Design review of a minibinder against a GntR-type HTH domain protein

The target is an HTH gntR-type domain-containing protein from unclassified Candidatus Omnitrophota, and the sequence shown may be one domain of it.

Target sequence: MINFSIKFQSGVPIYEQIIYAVKKAIVSEQLRPGDTFPSVRELSKDLRINPNTAQKVIAHLVREKLLIIKPGIGSVVSELKEATDLQRKEILDTEIEKLVVEAKRLLINKKEVIDAVKSHWNLDNEE

Starting binder sequence: SIKEIIKQLLRINAAAKSEFLIPVAAAADQEENPDAMTPQNQENYDTINAYDDITEELMELLAAQ

All structures and binding effects described here are computed predictions, and none has been measured.

The binder meets the target with two helices and the loop between them. Its first helix lies across target Pro71, Ile69, Val62 and Ala59 and reaches the basic Lys56 and Arg63. Its loop runs past target Pro13, Tyr15, Asn50, Asn52 and Thr53, and its second helix covers target Val40, Arg41, Gln55 and Gly72. Each candidate is made from and compared with the template, the best design so far, which at first is the starting binder.

1. Leu21Phe changes a first-helix leucine that rests against target Ala59, Val62 and Ile69. The candidate ranks far worse. It has no reliable predicted pose, so its contacts cannot be read. A plausible reason is that this hydrophobic patch accommodates a branched aliphatic side chain but lacks room for a rigid ring.

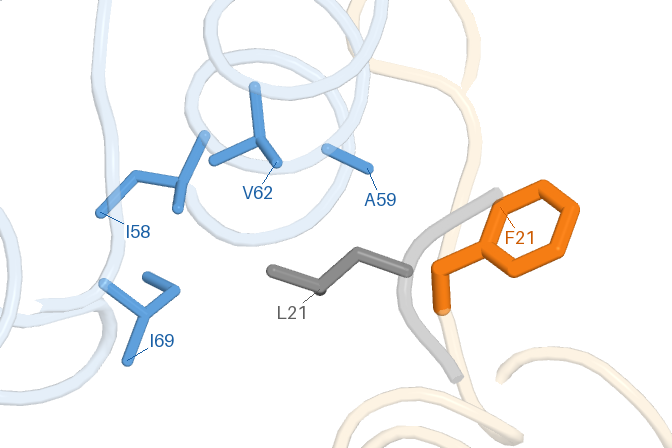
Leu21Phe is laid onto the template's pose beside target Ile58, Ala59, Val62 and Ile69, with the old side chain gray, the new one orange and target residues blue. Dashes in these pictures mark polar contacts in a single prediction; the discussion ignores those that don't recur across predictions.

2. Arg11Asp reverses the charge of a first-helix residue that leans on target Pro71. It ranks about the same, and the template stays. Aspartate also touches Pro71, which suggests that this contact needs neither a long side chain nor a positive charge.

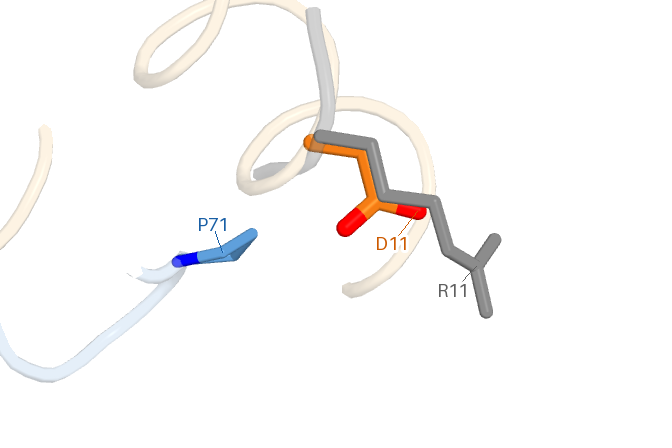
Arg11Asp is shown with target Pro71.

3. Glu31Tyr replaces the loop glutamate that forms a salt bridge with target Lys56. The result ranks far worse, and the binder can no longer be placed with confidence. Losing the charge pair probably removes an anchor for the loop, though the bulk of the ring may also contribute.

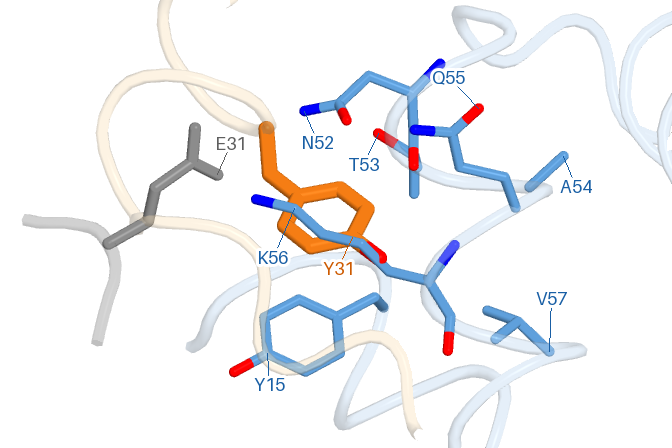
Glu31Tyr is laid onto the template's pose near target Tyr15, Asn52, Thr53 and Lys56.

4. Ala36Glu alters a loop residue whose backbone hydrogen-bonds to target Asn52. This candidate ranks better and becomes the template. The backbone bond persists, and binder Ile48 gains a contact with target Gln55. The glutamate side chain finds no partner of its own, so any benefit is probably indirect.

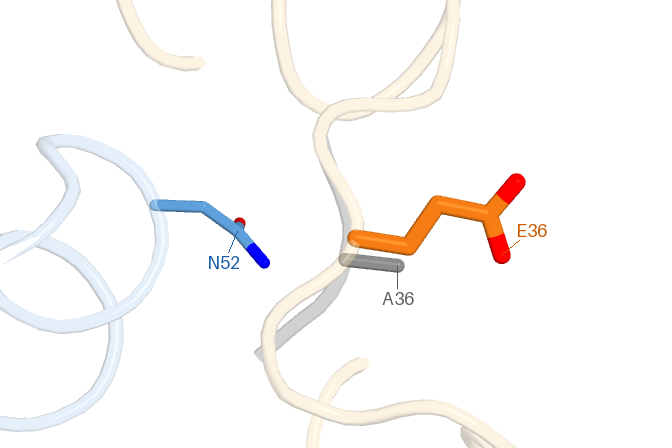
Ala36Glu is shown with target Asn52.

5. Arg11Glu puts a longer acid than aspartate in place of the arginine beside target Pro71. The ranking is essentially unchanged, and arginine is kept. Glutamate preserves the proline contact, and charge again seems to matter little next to this uncharged target residue.

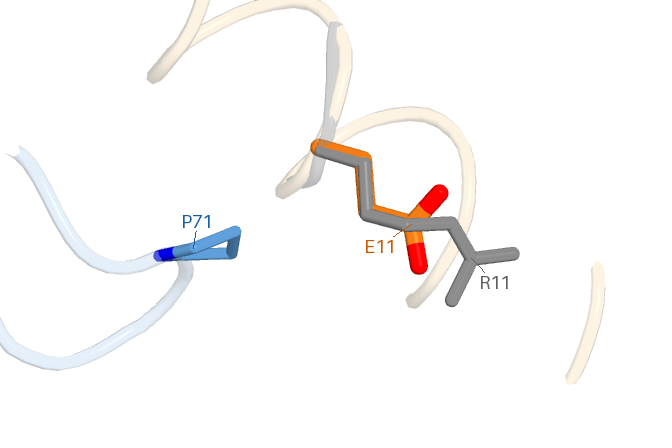
Arg11Glu appears beside target Pro71.

6. Pro34Glu+Thr47Ile changes the loop and the second helix together. Binder Pro34 sits against target Pro13 and Tyr15 and makes backbone hydrogen bonds to Asn52 and Lys56, while binder Thr47 has no lasting target contact. The pair ranks better, and both mutations enter the template. Glu34 lies against target Pro13, Ile14 and Tyr15 and hydrogen-bonds to the backbone of Ile14 and Tyr15. Its backbone bond to Asn52 remains, but the one to Lys56 goes, as does the contact of binder Met37 with target Pro51. Ile47 stays out of the interface. Carboxylates suit the exposed backbone amides at the start of a helix, which could explain the gain, but neither mutation is tested alone.

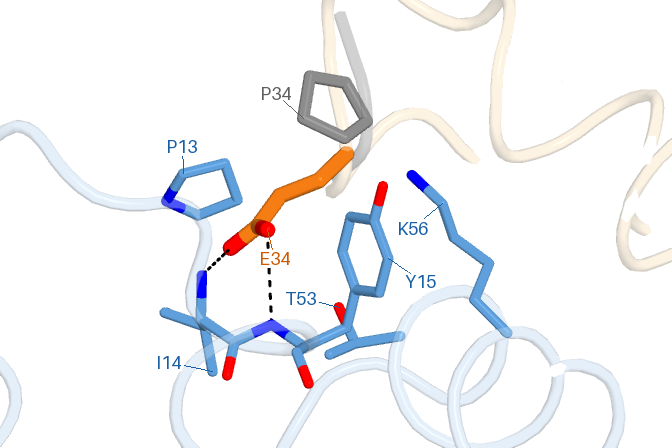
Pro34Glu is shown with target Pro13, Ile14, Tyr15, Thr53 and Lys56.

7. Glu34Asp shortens the loop side chain that reaches the backbone of target Ile14 and Tyr15, keeping its charge. It ranks worse, so glutamate stays. Aspartate loses all contact with target Pro13, Ile14 and Tyr15, making only backbone bonds to Asn52 and Lys56, while binder Met37 returns to target Pro51. An acid here apparently needs the reach of glutamate.

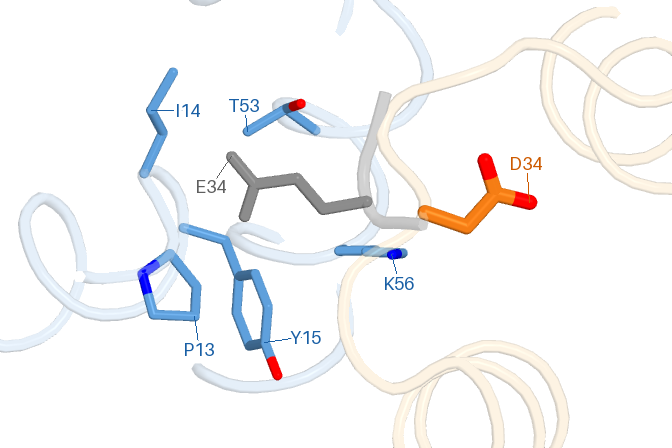
Glu34Asp is shown with target Pro13, Ile14, Tyr15, Thr53 and Lys56.

8. Met59Ser swaps a second-helix methionine lying on target Gly72 for a small polar residue. The candidate ranks worse. Serine hydrogen-bonds to the Gly72 backbone, and binder Leu10 and Met37 gain contacts with target Gly72 and Pro51, respectively. However, binder Ser18 comes away from target Ile69, and binder Ile22 from target Arg63. The new bond seems a poor trade for methionine's nonpolar cover and the first helix's previous seating.

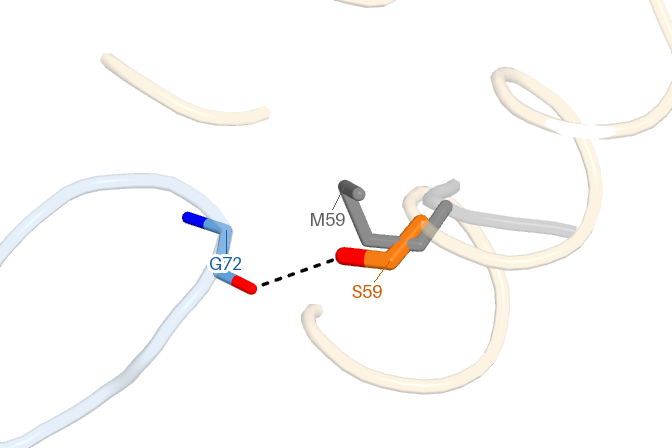
Met59Ser is shown with target Gly72.

9. Ala28Tyr enlarges a residue near the end of the first helix that sits against target Lys56. This ranks worse than the template. Tyrosine touches target Asn52, Gln55 and Lys56 and hydrogen-bonds to Asn52 and Gln55, and binder Met37 regains target Pro51. The added contacts may come at the price of crowding, since the binder's loop and second helix already engage these polar residues.

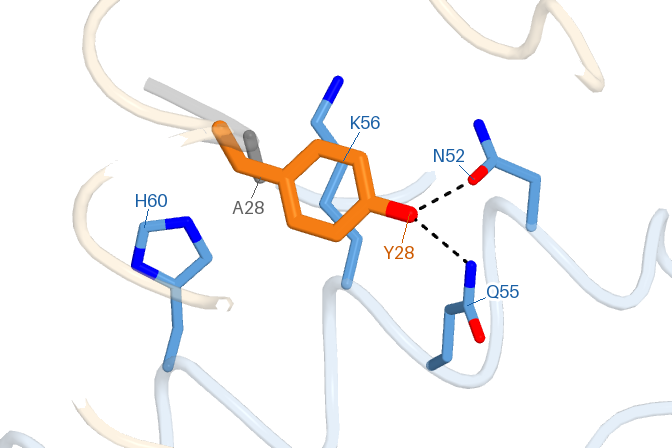
Ala28Tyr is shown among target Asn52, Gln55, Lys56 and His60.

10. Leu10Met+Ala25Met places two methionines in the first helix. Binder Leu10 only grazes target Pro71 and Gly72, whereas binder Ala25 fits against target Ala59 and Arg63. Together they rank far worse, and no dependable pose emerges. Overfilling the space around Ala25 is a reasonable guess, but the two effects cannot be separated.

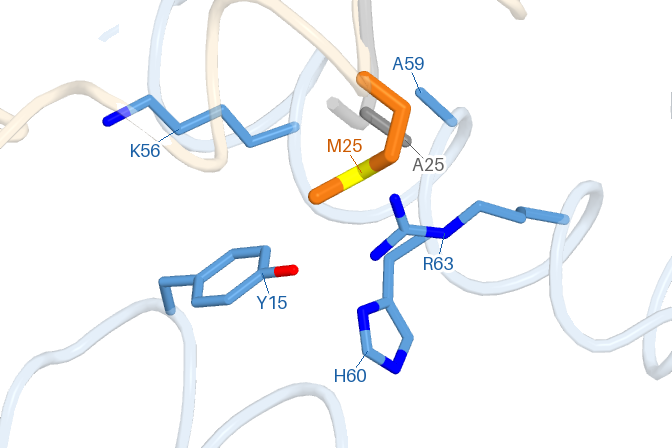
Ala25Met is shown with target Tyr15, Lys56, Ala59, His60 and Arg63.

11. Asn49Asp adds a negative charge to a second-helix residue in contact with target Arg41. The candidate ranks far worse. Asp49 forms a salt bridge with Arg41, while binder Asp53 loses its own, so the arginine merely changes partners. Repulsion between acids one helical turn apart may add a cost, although the contacts do not fully explain so large a drop.

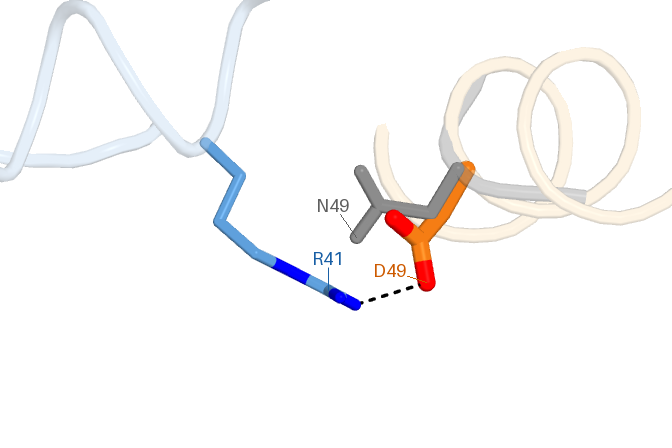
Asn49Asp is shown with target Arg41.

12. Pro23Glu replaces a proline within the first helix that has no persistent contact with the target. It ranks better and is carried into the template. Glu23 does not engage the target either, but binder Leu21 now also reaches target Ile58. Proline lacks the amide hydrogen needed for regular helical bonding, so its removal may let the helix settle more closely onto the hydrophobic patch.

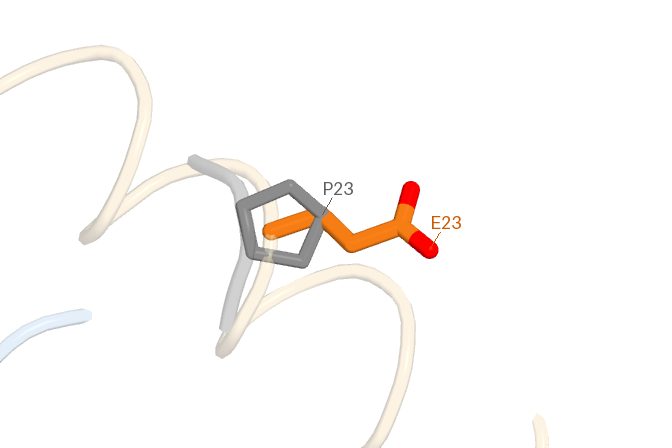
Pro23Glu is shown with no target residue near enough to draw.

13. Arg11Val puts a short, branched, nonpolar residue where arginine meets target Pro71. The candidate ranks level with the template and is not adopted. Valine keeps the contact, and a more hydrophobic partner for the proline appears to add nothing.

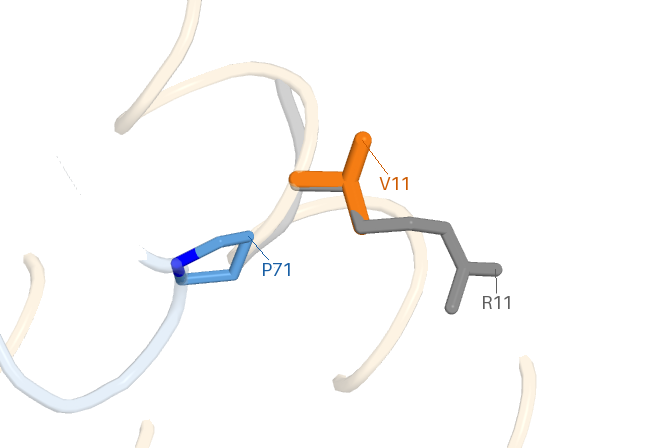
Arg11Val appears next to target Pro71.

14. Ser18Ala removes the hydroxyl from a first-helix residue touching target Ile69. The ranking hardly moves, and serine remains. Alanine touches the same isoleucine, suggesting that either small residue serves and the hydroxyl is dispensable.

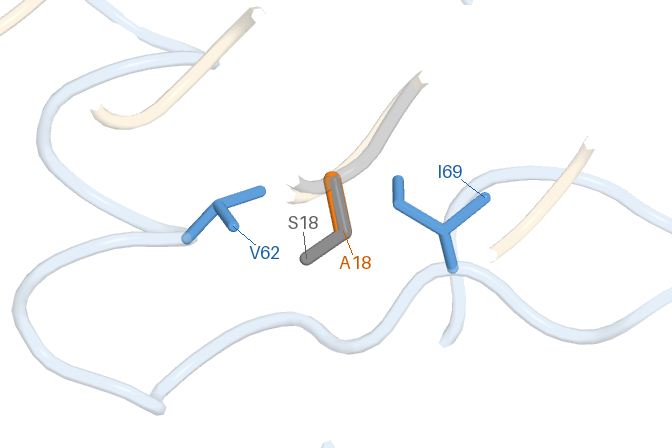
Ser18Ala is shown with target Val62 and Ile69.

15. Glu36Ala restores the original loop residue at the backbone hydrogen bond to target Asn52. It ranks about the same, and the template keeps glutamate. The bond survives, as expected of a main-chain interaction. Glutamate's earlier advantage is not evident in this later background, and the contacts do not show why.

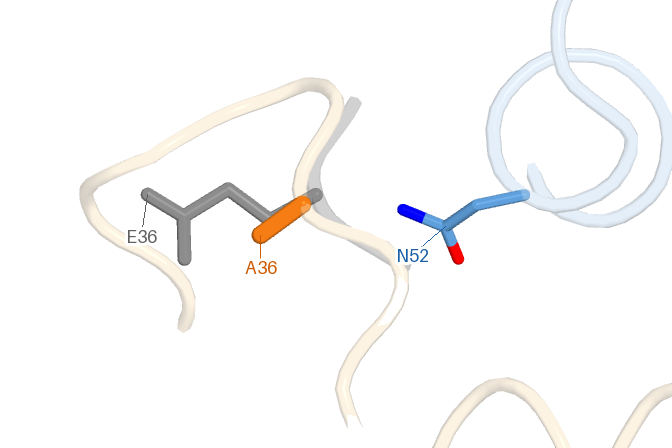
Glu36Ala is shown with target Asn52.

16. Arg11Phe exchanges the arginine at target Pro71 for an aromatic residue. There is no real change in rank, and the template stands. Phenylalanine contacts the proline just as arginine, both acids and valine do, so this position appears largely indifferent to side-chain chemistry.

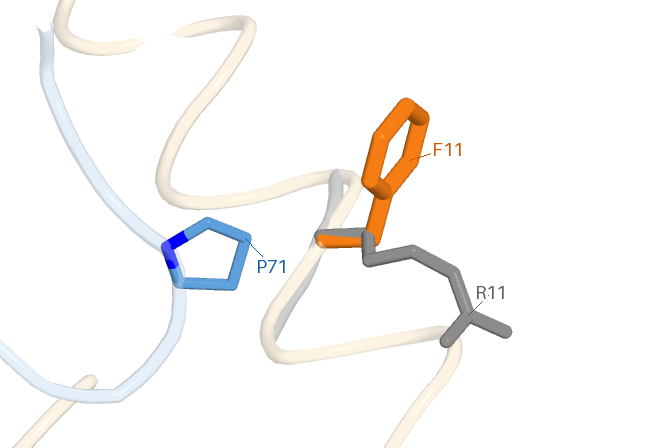
Arg11Phe is drawn with target Pro71.

17. Ala14Met lengthens a first-helix residue nestled against target Ile69 and Pro71. This candidate ranks far worse. Methionine keeps those contacts and adds target Lys70, but binder Arg11 loses Pro71 and binder Ser18 loses Ile69. With neighbours on both sides displaced, the larger side chain probably props the helix away from the target.

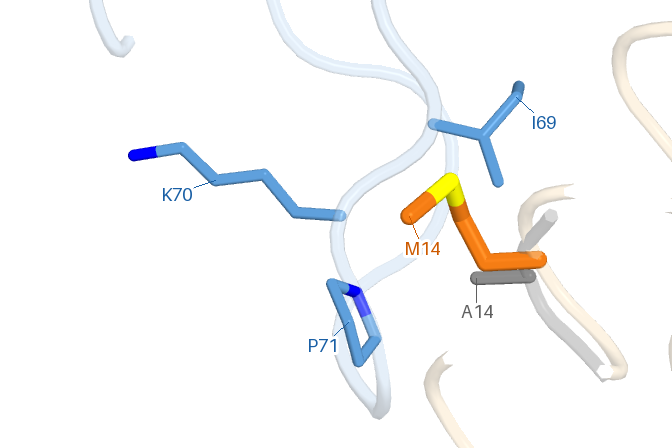
Ala14Met is shown with target Ile69, Lys70 and Pro71.

18. Ala28Glu introduces an acid where the first-helix alanine meets target Lys56. It ranks far worse. Glu28 hydrogen-bonds to target Gln55 and touches Lys56 without forming a salt bridge. Meanwhile, binder Glu31 loses its bridge to Lys56, and binder Asp35 its hydrogen bond to target Thr53. As with tyrosine, bulk is the likely problem, here perhaps compounded by repulsion from the acidic loop.

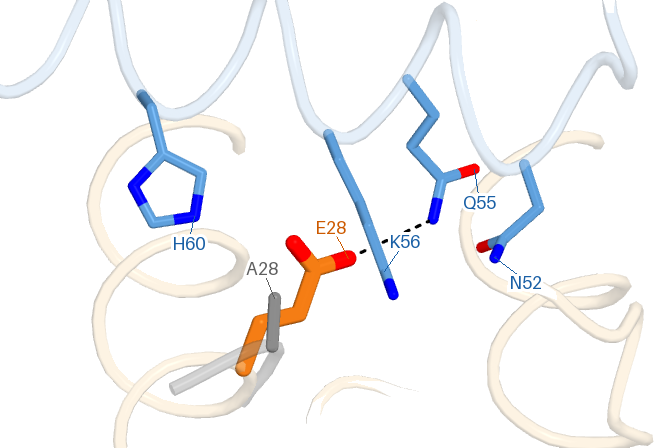
Ala28Glu is shown among target Asn52, Gln55, Lys56 and His60.

The best design is candidate 12, which carries Pro23Glu+Pro34Glu+Ala36Glu+Thr47Ile. It ranks far better than the starting binder, and its interface is predicted with confidence.

Final binder sequence: SIKEIIKQLLRINAAAKSEFLIEVAAAADQEENEDEMTPQNQENYDIINAYDDITEELMELLAAQ

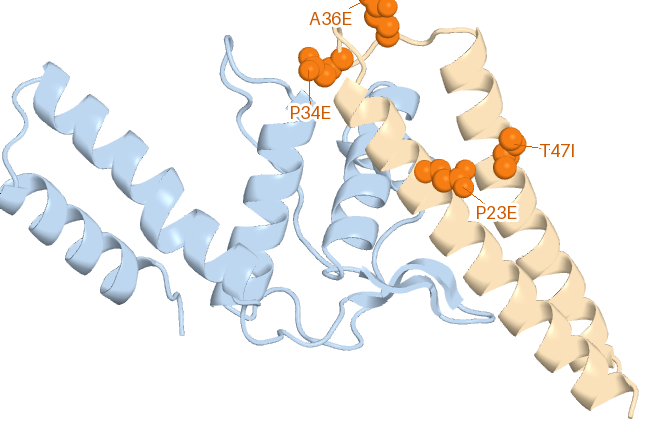
The whole final complex is shown with the target pale blue, the binder pale orange and the side chains that differ from the start as orange spheres.

The predictions favor a first helix that lies close to the target. Binder Leu21 fills the patch of target Ile58, Ala59, Val62 and Ile69, where phenylalanine fares badly. Binder positions 14 and 28 do best as alanine, and position 25 may too, though its evidence comes from a double mutation. Glutamate is preferred to proline at binder position 23, probably for helix shape. Binder position 11 tolerates varied chemistry, and position 18 takes serine or alanine.

In the loop, the predictions favor precisely placed acids. Binder Glu31 pairs with target Lys56, and position 34 prefers glutamate to aspartate near target Tyr15. The final model retains only the Tyr15 packing there, so the hydrogen bonds to the target backbone are less certain. The salt bridge from binder Asp29 to target Arg63 and the hydrogen bonds from binder Asp35 and Asn41 to target Thr53 and Asn52 persist, but are not tested directly.

On the second helix, the predictions favor neutral Asn49 over aspartate beside target Arg41, and nonpolar Met59 over serine on target Gly72, while the untested binder Tyr45 and Ile48 cover target Val40. The changes to avoid are extra bulk at the close-fitting positions and new acids that compete with existing salt bridges. Against this target, a new contact often comes with poorer predicted binding when it displaces established ones.